The target is a putative HicB family RNase H-like nuclease from Acidobacteriaceae, or possibly one domain of it, and the binder is a nanobody of 112 residues.

Target sequence: MSQTLEYKGYSGSVLYSADDKILHGRVIGIRDAITYEGTNVRGLEKNFRAAVDEYLQFCEQESKEPDLPFRGTFNVRLGHELHKRAALYAEEHDQKLNRVVHDALEQFLSRS

Starting nanobody sequence: EVQLVESGGGLVQAGGSLRLSCVASGIGANLNNMAWYRQPPGNERDWVATIGNYMKFYADSVKGRFTVSRDNAKNTLYLQMNSLEPEDTATYYCWDYDNRIWGQGTLVTVSS

Here is the predicted structure of the unmutated complex.
């Protein structure tokens, strides 16, 4: 179970800073930096939503396409041996490498 | 009433680094919603980076090389520019979204 804030399709982390005695977080799954803080849960949630709204507003003003989280693609570095084994498996089973990786991740993440 | 003064520009070789500063002064001055723009010789002013209350993001051409930040105690906005390329040659301006004012600009020249 993820412990994230959700707003307009963006997900935000929630962390506690003992040194500063504040809650803070950042929007995850995007390249742009969106961060927020709060002294309590309601304040953190308010600032998260404000941060997303500000981001979208300024993107529109600057004609910048907003980053979208979790686009379904990402880069991985598997190392030579694992890459080779995955590619040979894909060929043997008449599948794309992407499908092999997708199925493996789905199986792994289904194991709570 | 509010004034922005940029500094830190100069001549630098490709691959080098510079840090630009933008000092805000005057009644009502703040650094809440600020941007850096640049105007290459003979071209229009292009957006570079935005920093708001809770977020910051960059034009694709500078992402990963430039970092915007601010120091509210000094009323100063910064642009750290690394891995400079000749295409980064421009007059750099800071922009205050709230007060809708520009600074005077600081020239950056990147030689090959």
């Amino acid at each position: 179970m993820s412990q994230t804030l959700e707003y307009k399709g963006y997900s935000g982390s929630v962390l506690y800073s003992a040194d500063d005695k504040i809650l803070h977080g950042r929007v995850i799954g995007i390249r742009d930096a969106i961060t927020y803080e709060g002294t309590n849960v309601r304040g953190l949630e308010k600032n998260f939503r404000a941060a997303v709204d500000e981001y979208l507003q300024f993107c529109e003003q600057e004609s910048k396409e907003p980053d979208l989280p979790f686009r379904g693609t990402f880069n991985v570095r598997l190392g030579h041996e694992l890459h080779k084994r995955a590619a040979l498996y894909a060929e043997e089973h008449d599948q794309k490498l992407n499908r092999v990786v997708h199925d493996a991740l789905e199986q792994f993440l289904s194991r709570s | 009433e509010v004034q922005l003064v940029e500094s830190g520009g100069g001549l630098v070789q490709a691959g080098g680094s510079l840090r630009l500063s933008c000092v805000a002064s005057g009644i009502g001055a703040n650094l809440n919603n600020m941007a850096w723009y640049r105007q290459p010789p003979g071209n229009e002013r292009d957006w570079v980076a935005t920093i708001g209350n809770y977020m910051k993001f960059y034009a694709d051409s500078v992402k990963g090389r430039f970092t915007v930040s601010r120091d509210n105690a000094k009323n100063t906005l910064y642009l750290q520019m690394n891995s400079l390329e000749p295409e980064d040659t421009a007059t750099y301006y800071c922009w205050d979204y709230d007060n809708r004012i520009w600074g005077q600009g600081t020239l950056v020249t990147v030689s090959s």

The site on the target combines strand residues A33 to Y36, a helical face running from N47 to E62, and loop residues R31, D32, K64 and D67. The starting nanobody meets it mainly through CDR2, with further contacts from CDR1, CDR3 and the framework. Numbering is sequential along each chain and follows no antibody scheme. All structures and outcomes described here are computed, not measured. Each step changes the binder and is compared with the current lead, the best design up to that point.

The first step, N33→R, replaces a CDR1 asparagine that rests against target F58. Against the starting design, it likely loses on binding. The arginine gives up that contact and only grazes target E54, while binder W47 moves from target E62 and K64 to F58. The longer side chain seems to disturb the fit without earning a salt bridge.

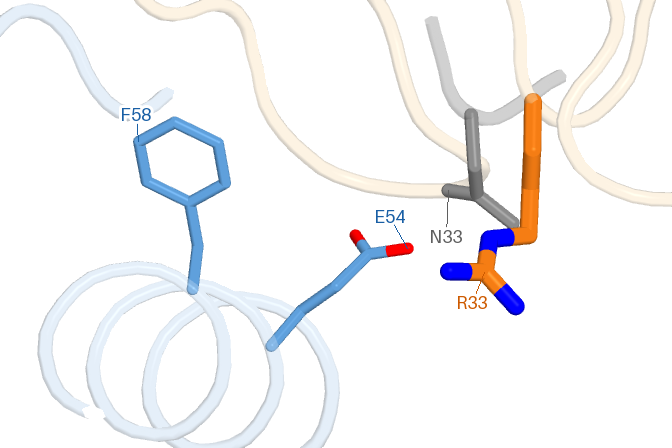
N33→R near target E54 and F58, with the old side chain in gray, the new one in orange and target residues in blue. Only one of the repeated predictions is pictured each time, with dashes for its possible hydrogen bonds; some don't hold up in repeat predictions, and the text doesn't count them.

G28→S/M55→I pairs a CDR1 glycine that has no steady contact with a CDR2 methionine lying against target I34, E54, Y55 and F58. The predicted binding verdict is unfavorable. Binder S28 remains out of contact, I55 touches target A51 and E54 instead, and binder K56 loses its backbone hydrogen bond to target A33. CDR2 appears to sit differently, though neither change can be singled out.

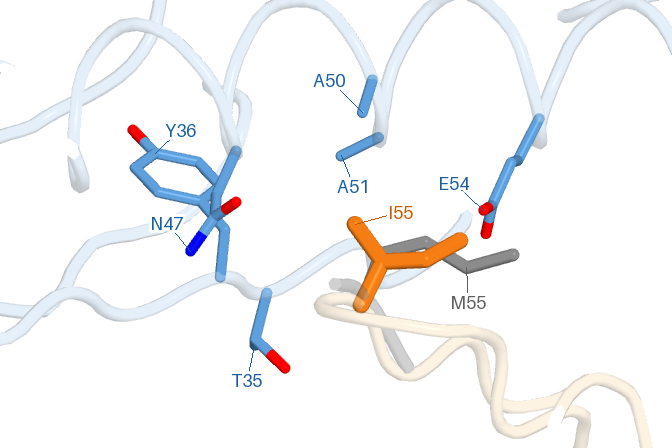
M55→I, with the old binder laid onto the new pose, near target T35, Y36, A51 and E54.

Y58→N/D98→N alters a CDR2 tyrosine that brushes target D32 and K64 and a CDR3 aspartate with no stable contact. Following these changes, the modelled complex shows improved binding, and the variant becomes the current lead. Binder N58 only skims target K64 and N98 stays clear, so contacts do not explain the gain. Shedding a negative charge near an acidic site may contribute.

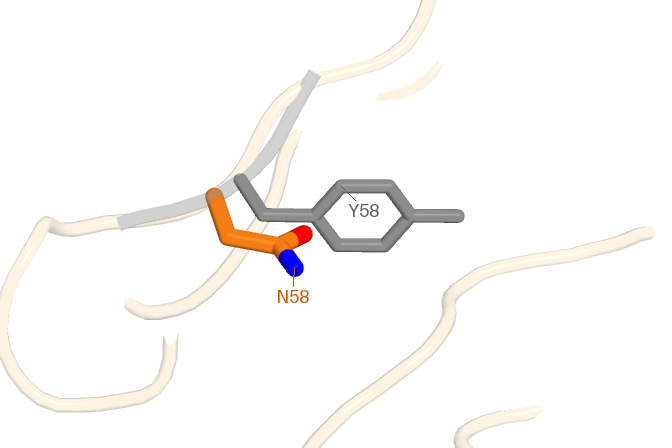
Y58→N, with no target residue close enough to be drawn.

Y54→E/N58→S changes that asparagine again, along with a CDR2 tyrosine that pairs its backbone with target T35, hydrogen-bonds to N47 and E54, and lies against A50 and A51. Carrying both, the binder is predicted to bind far worse than the current lead. No reliable pose emerges. Trading a well-seated ring for a carboxylate beside target E54 is a plausible cause, although the serine is not tested separately.

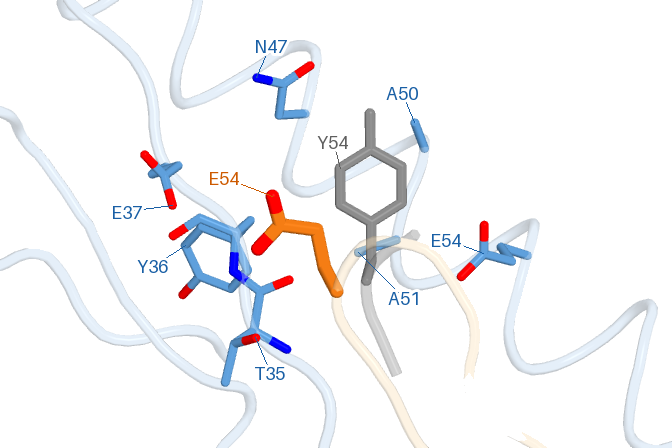
Y54→E, laid onto the earlier design's pose, near target T35, Y36, N47, A50, A51 and E54.

K56→I replaces a CDR2 lysine that touches target A33 and hydrogen-bonds with it backbone to backbone. Checked in silico, it looks like a large downgrade. The backbone bond survives, but packing is lost on target A33, between binder F57 and target C59, and between binder K63 and target R31. The branched side chain may unsettle its neighbors in this version of the loop.

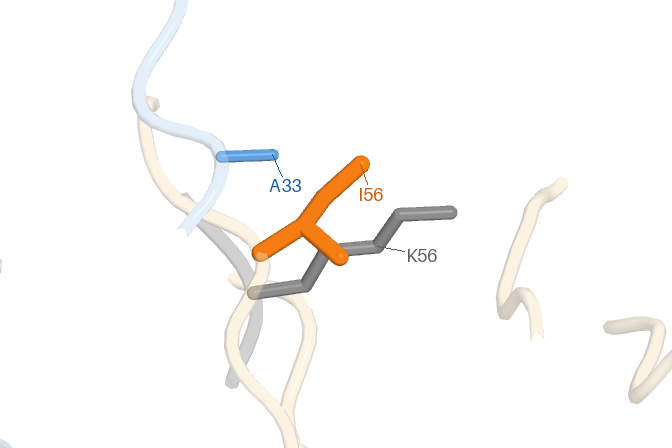
K56→I beside target A33.

N33→E/Y97→L changes the asparagine on target F58 and a CDR3 tyrosine that contacts target F58 and Q61 and hydrogen-bonds to E62. Against the current lead, the pair likely loses. Binder L97 keeps only F58, E33 sits near the like charge of target E54, and the pose shifts, breaking binder Y54's backbone bond to target T35. Repulsion and the missing hydroxyl could both contribute.

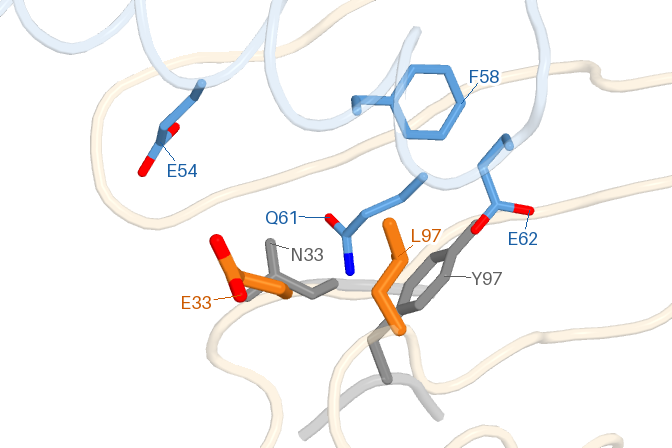
Y97→L and N33→E among target E54, F58, Q61 and E62.

N33→D/K56→R revisits the residues touching target F58 and A33, respectively. The computed verdict on binding is unfavorable. Binder D33 still reaches F58 and R56 retains the backbone bond, but the aspartate lies close to target E54, whose hydrogen bond with binder N53 disappears. An acid at binder position 33 again seems poorly placed, though the arginine may share responsibility.

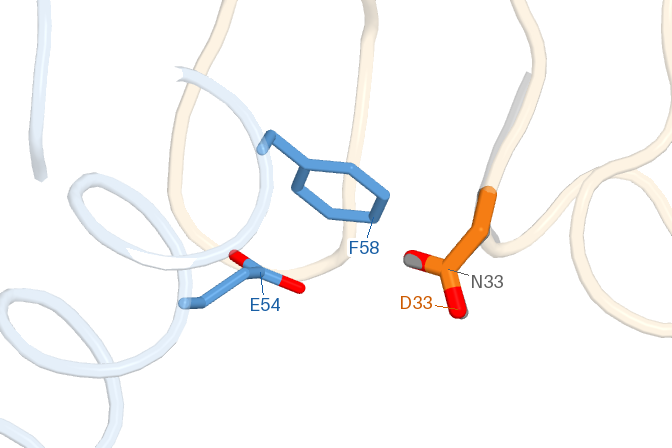
N33→D beside target E54 and F58.

F57→K/Y97→R replaces a CDR2 phenylalanine lodged among target D32, Y55, F58, C59 and K64, together with the tyrosine bonded to target E62. The resulting complex shows essentially unchanged predicted binding and is not carried forward. Binder K57 forms a salt bridge with target D32, and R97 forms one with E62. These gains may be offset by losses, including packing on target Y55 and binder Y37's hydrogen bond to E62.

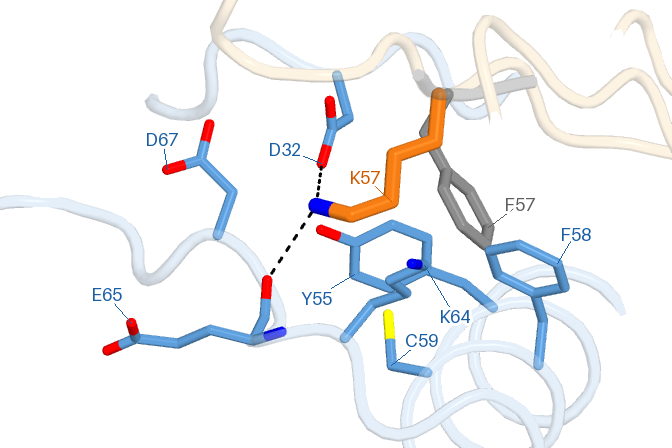
F57→K among target D32, Y55, F58, C59, K64 and E65.

G52→K puts a side chain on a CDR2 glycine that barely reaches target E54. With it, the binder is expected to bind far worse than the current lead. The model finds no dependable pose, despite the prospect of pairing opposite charges. This position probably lacks room for lysine or needs a backbone shape that favors glycine.

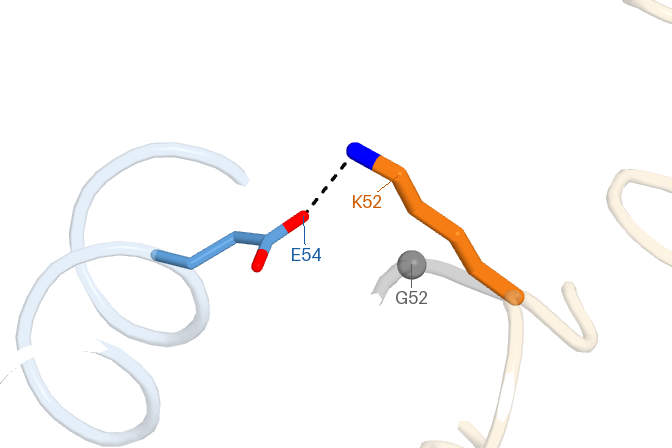
G52→K near target E54.

G52→A/M55→Q changes the same glycine and the methionine spanning target I34, E54, Y55 and F58. In silico, this looks like a severe downgrade. The binder again has no convincing placement. Even a methyl group may be too much at position 52, but putting a polar amide against a largely hydrophobic patch could also explain the result.

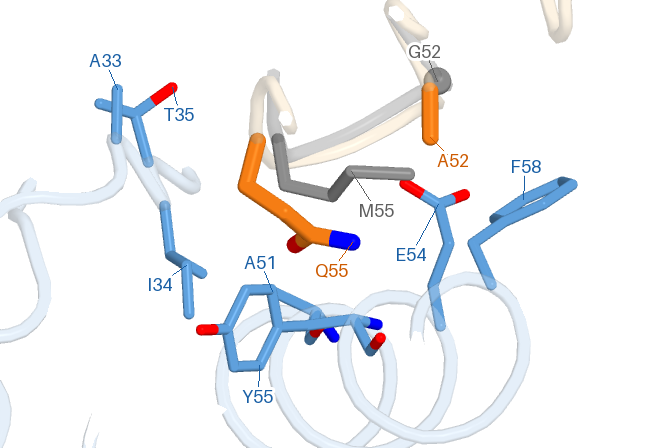
M55→Q and G52→A, laid onto the earlier design's pose, near target I34, E54, Y55 and F58.

A29→S/F57→I combines a CDR1 alanine without steady contacts and the phenylalanine set among target D32, Y55, F58, C59 and K64. Against the current lead, it likely wins on binding, and both changes are kept. Binder S29 stays out of contact, I57 preserves the ring's partners, and N58 gains a hydrogen bond through backbone atoms with target K64. A smaller hydrophobe may let the loop settle better, although the serine's share is unknown.

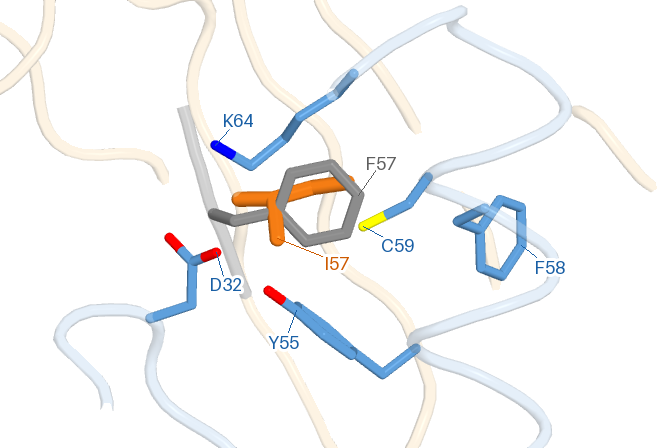
F57→I among target D32, Y55, F58, C59 and K64.

N53→H/I57→E replaces that isoleucine and a CDR2 asparagine hydrogen-bonded to target E54. The predicted verdict is strongly unfavorable. No trustworthy pose remains. Glutamate would bring negative charge against target D32 and the aromatic Y55 and F58, while histidine may not reproduce the asparagine's bonding geometry. Either could be responsible.

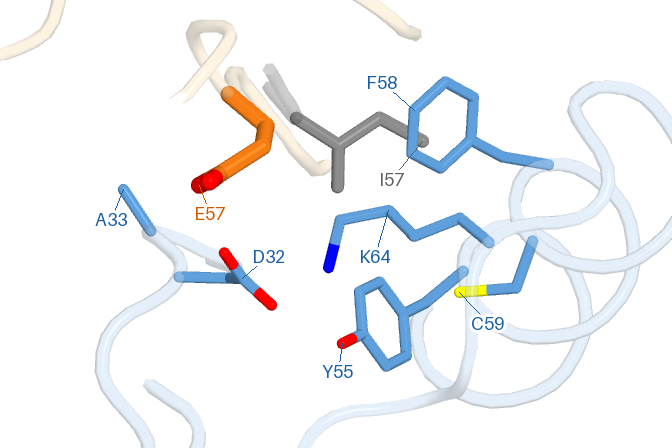
I57→E among target D32, A33, Y55, F58, C59 and K64.

G52→S/N53→D alters the glycine that grazes target E54 and the asparagine that bonds to it. Following these changes, the modelled complex shows badly impaired binding. Binder S52 has no steady contact, D53 only brushes target T35, and Y54 loses its hold on target Y36 and its backbone bond with E54. Aspartate lacks the amide donor that suits a glutamate, and replacing the glycine may also distort the loop.

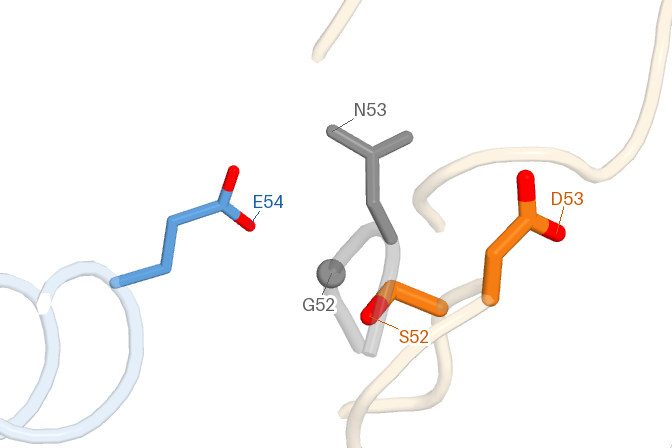
N53→D and G52→S near target E54.

M55→I now appears alone, replacing the methionine against target I34, E54, Y55 and F58. Carrying it, the binder is predicted to bind better, and it becomes the current lead. Isoleucine keeps those partners and adds a backbone hydrogen bond with target E54, although binder I57 lets go of target C59. The stiffer side chain may steady the loop. Since it lost earlier alongside G28→S on the starting design, its value seems to depend on the surrounding sequence.

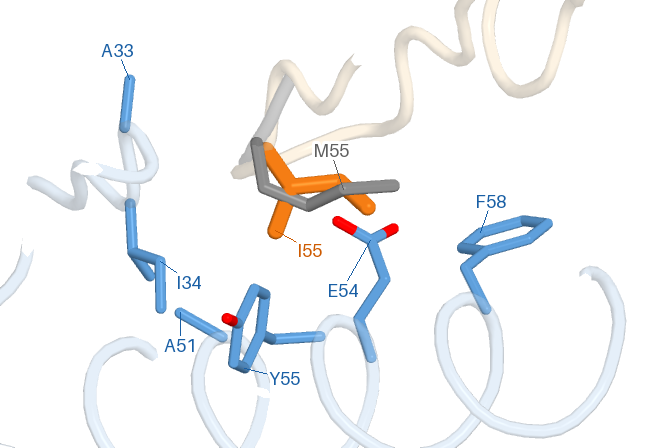
M55→I among target A33, I34, A51, E54, Y55 and F58.

G28→S/K56→I changes the non-contacting CDR1 glycine and the lysine whose backbone pairs with target A33. Checked computationally, it looks like a wash, and the current lead stands. The pairing persists and binder S28 finds no partner. Binder N58's bond to target K64 is lost, apparently at little cost.

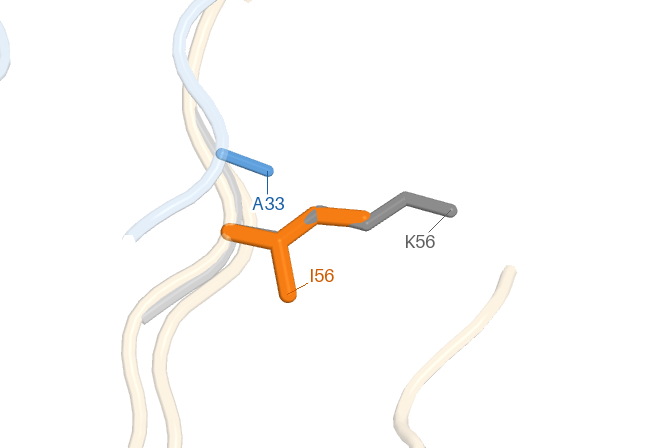
K56→I next to target A33.

K56→I is then made by itself, on the same lysine paired with target A33. Against the current lead, it likely ties and is not adopted. The backbone bond is again intact. The large penalty seen earlier therefore seems to depend on context: the lysine then also packed on A33, and its binder neighbors were M55 and F57, both now isoleucine.

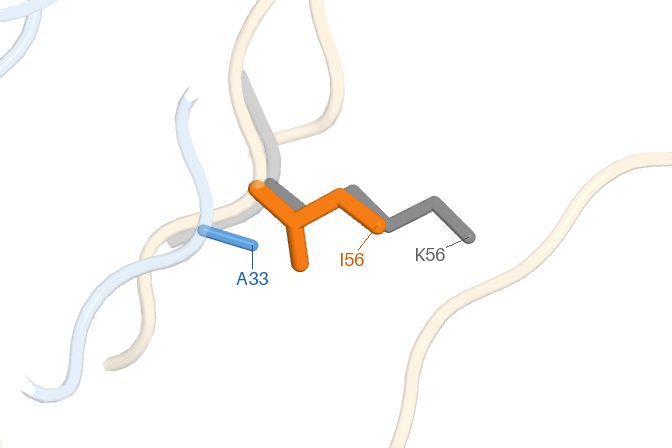
K56→I shown with target A33.

N58→R replaces the CDR2 asparagine that has a backbone hydrogen bond with target K64. The computed verdict is neutral, so asparagine stays. Arginine only skims K64 and gains no other partner, which suggests that this peripheral bond contributes little.

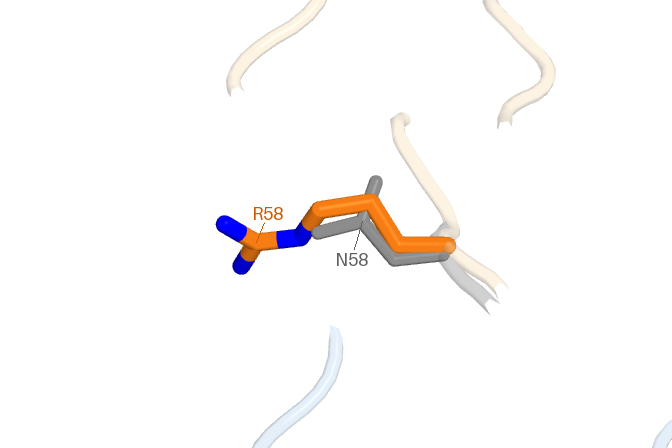
N58→R, with no target residue near enough to be shown.

Y54→W/I55→L changes the tyrosine that lies across target T35, Y36, A50, A51 and E54 and bonds to N47, plus the isoleucine against target I34, E54, Y55 and F58. The complex shows sharply impaired predicted binding. Tryptophan keeps the backbone bonds but loses the N47 hydrogen bond and packing on T35 and E54. Leucine loses target F58 and its backbone bond with E54. Similar chemistry seems insufficient without the matching shape, though the effects cannot be separated.

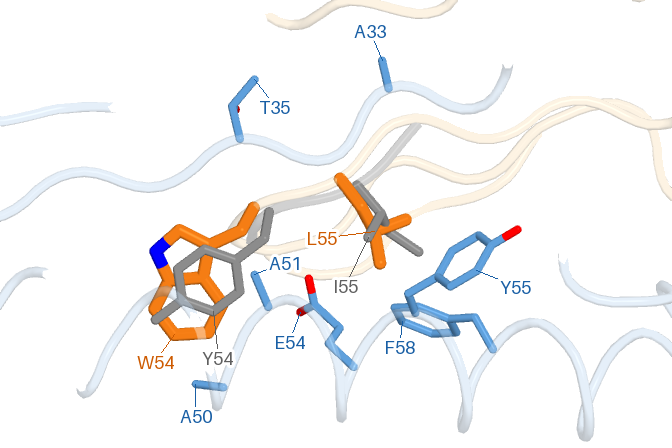
Y54→W and I55→L among target T35, A50, A51, E54, Y55 and F58.

N32→P/K56→I combines a CDR1 asparagine lacking steady contact with the lysine paired to target A33. Carrying these changes, the binder is expected to bind like the current lead, which is retained. Proline makes no stable contact and isoleucine preserves the backbone bond, consistent with neither side chain mattering much in this setting.

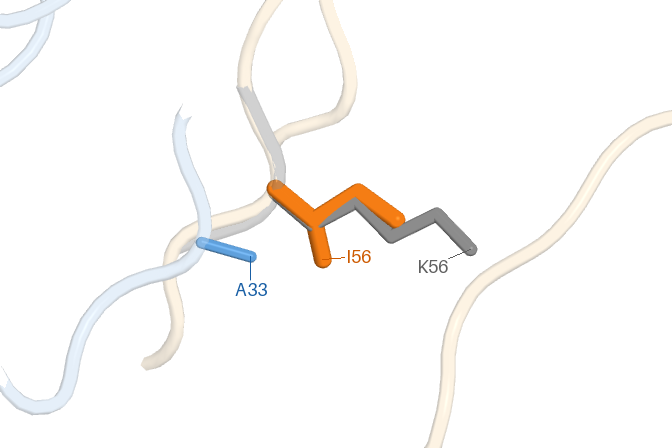
K56→I alongside target A33.

The best design overall carries A29→S/M55→I/F57→I/Y58→N/D98→N. It has a confidently modelled interface and is predicted to bind far better than the starting nanobody.

Final nanobody sequence: EVQLVESGGGLVQAGGSLRLSCVASGIGSNLNNMAWYRQPPGNERDWVATIGNYIKINADSVKGRFTVSRDNAKNTLYLQMNSLEPEDTATYYCWDYNNRIWGQGTLVTVSS

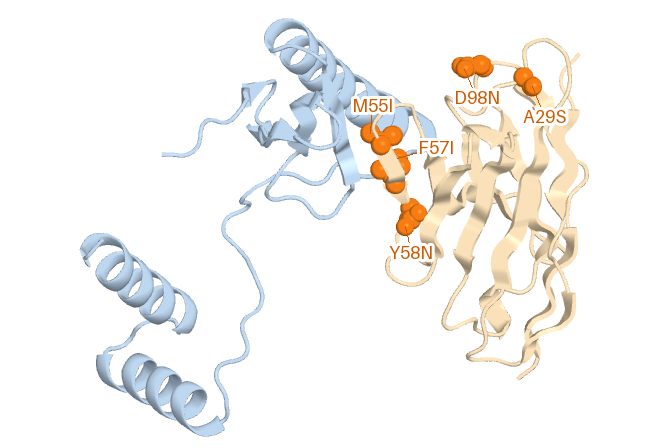
The whole final complex, with the target in pale blue, the binder in pale orange and side chains that differ from the start as orange spheres.

Against this target, the predictions favor a CDR2 that pairs with the strand while covering the neighboring helix. The backbones of binder positions 54 and 56 bond to target T35 and A33. Glycine is preferred at binder position 52, asparagine at 53 to engage target E54, and tyrosine at 54 to lie over target A50 and A51 and bond to N47. Binder positions 55 and 57 suit compact hydrophobes against target Y55 and F58, with isoleucine at both in the best design. Around this core, binder N33, T50 and Y97 cover target F58, Y37 and Y97 hydrogen-bond to target E62, W47 rests on E62 and K64, and K63 forms salt bridges with target D32 and D67. Binder position 58 has some latitude, as does 56 in the later designs.

The predictions disfavor any side chain tried at binder position 52, a charge at 33, and acids at 53, 54 or 57, near target E54 and D32, although much of that evidence comes from paired changes. New salt bridges bring no net predicted gain where they displace packing, and even conservative changes need to be judged in the sequence that will carry them.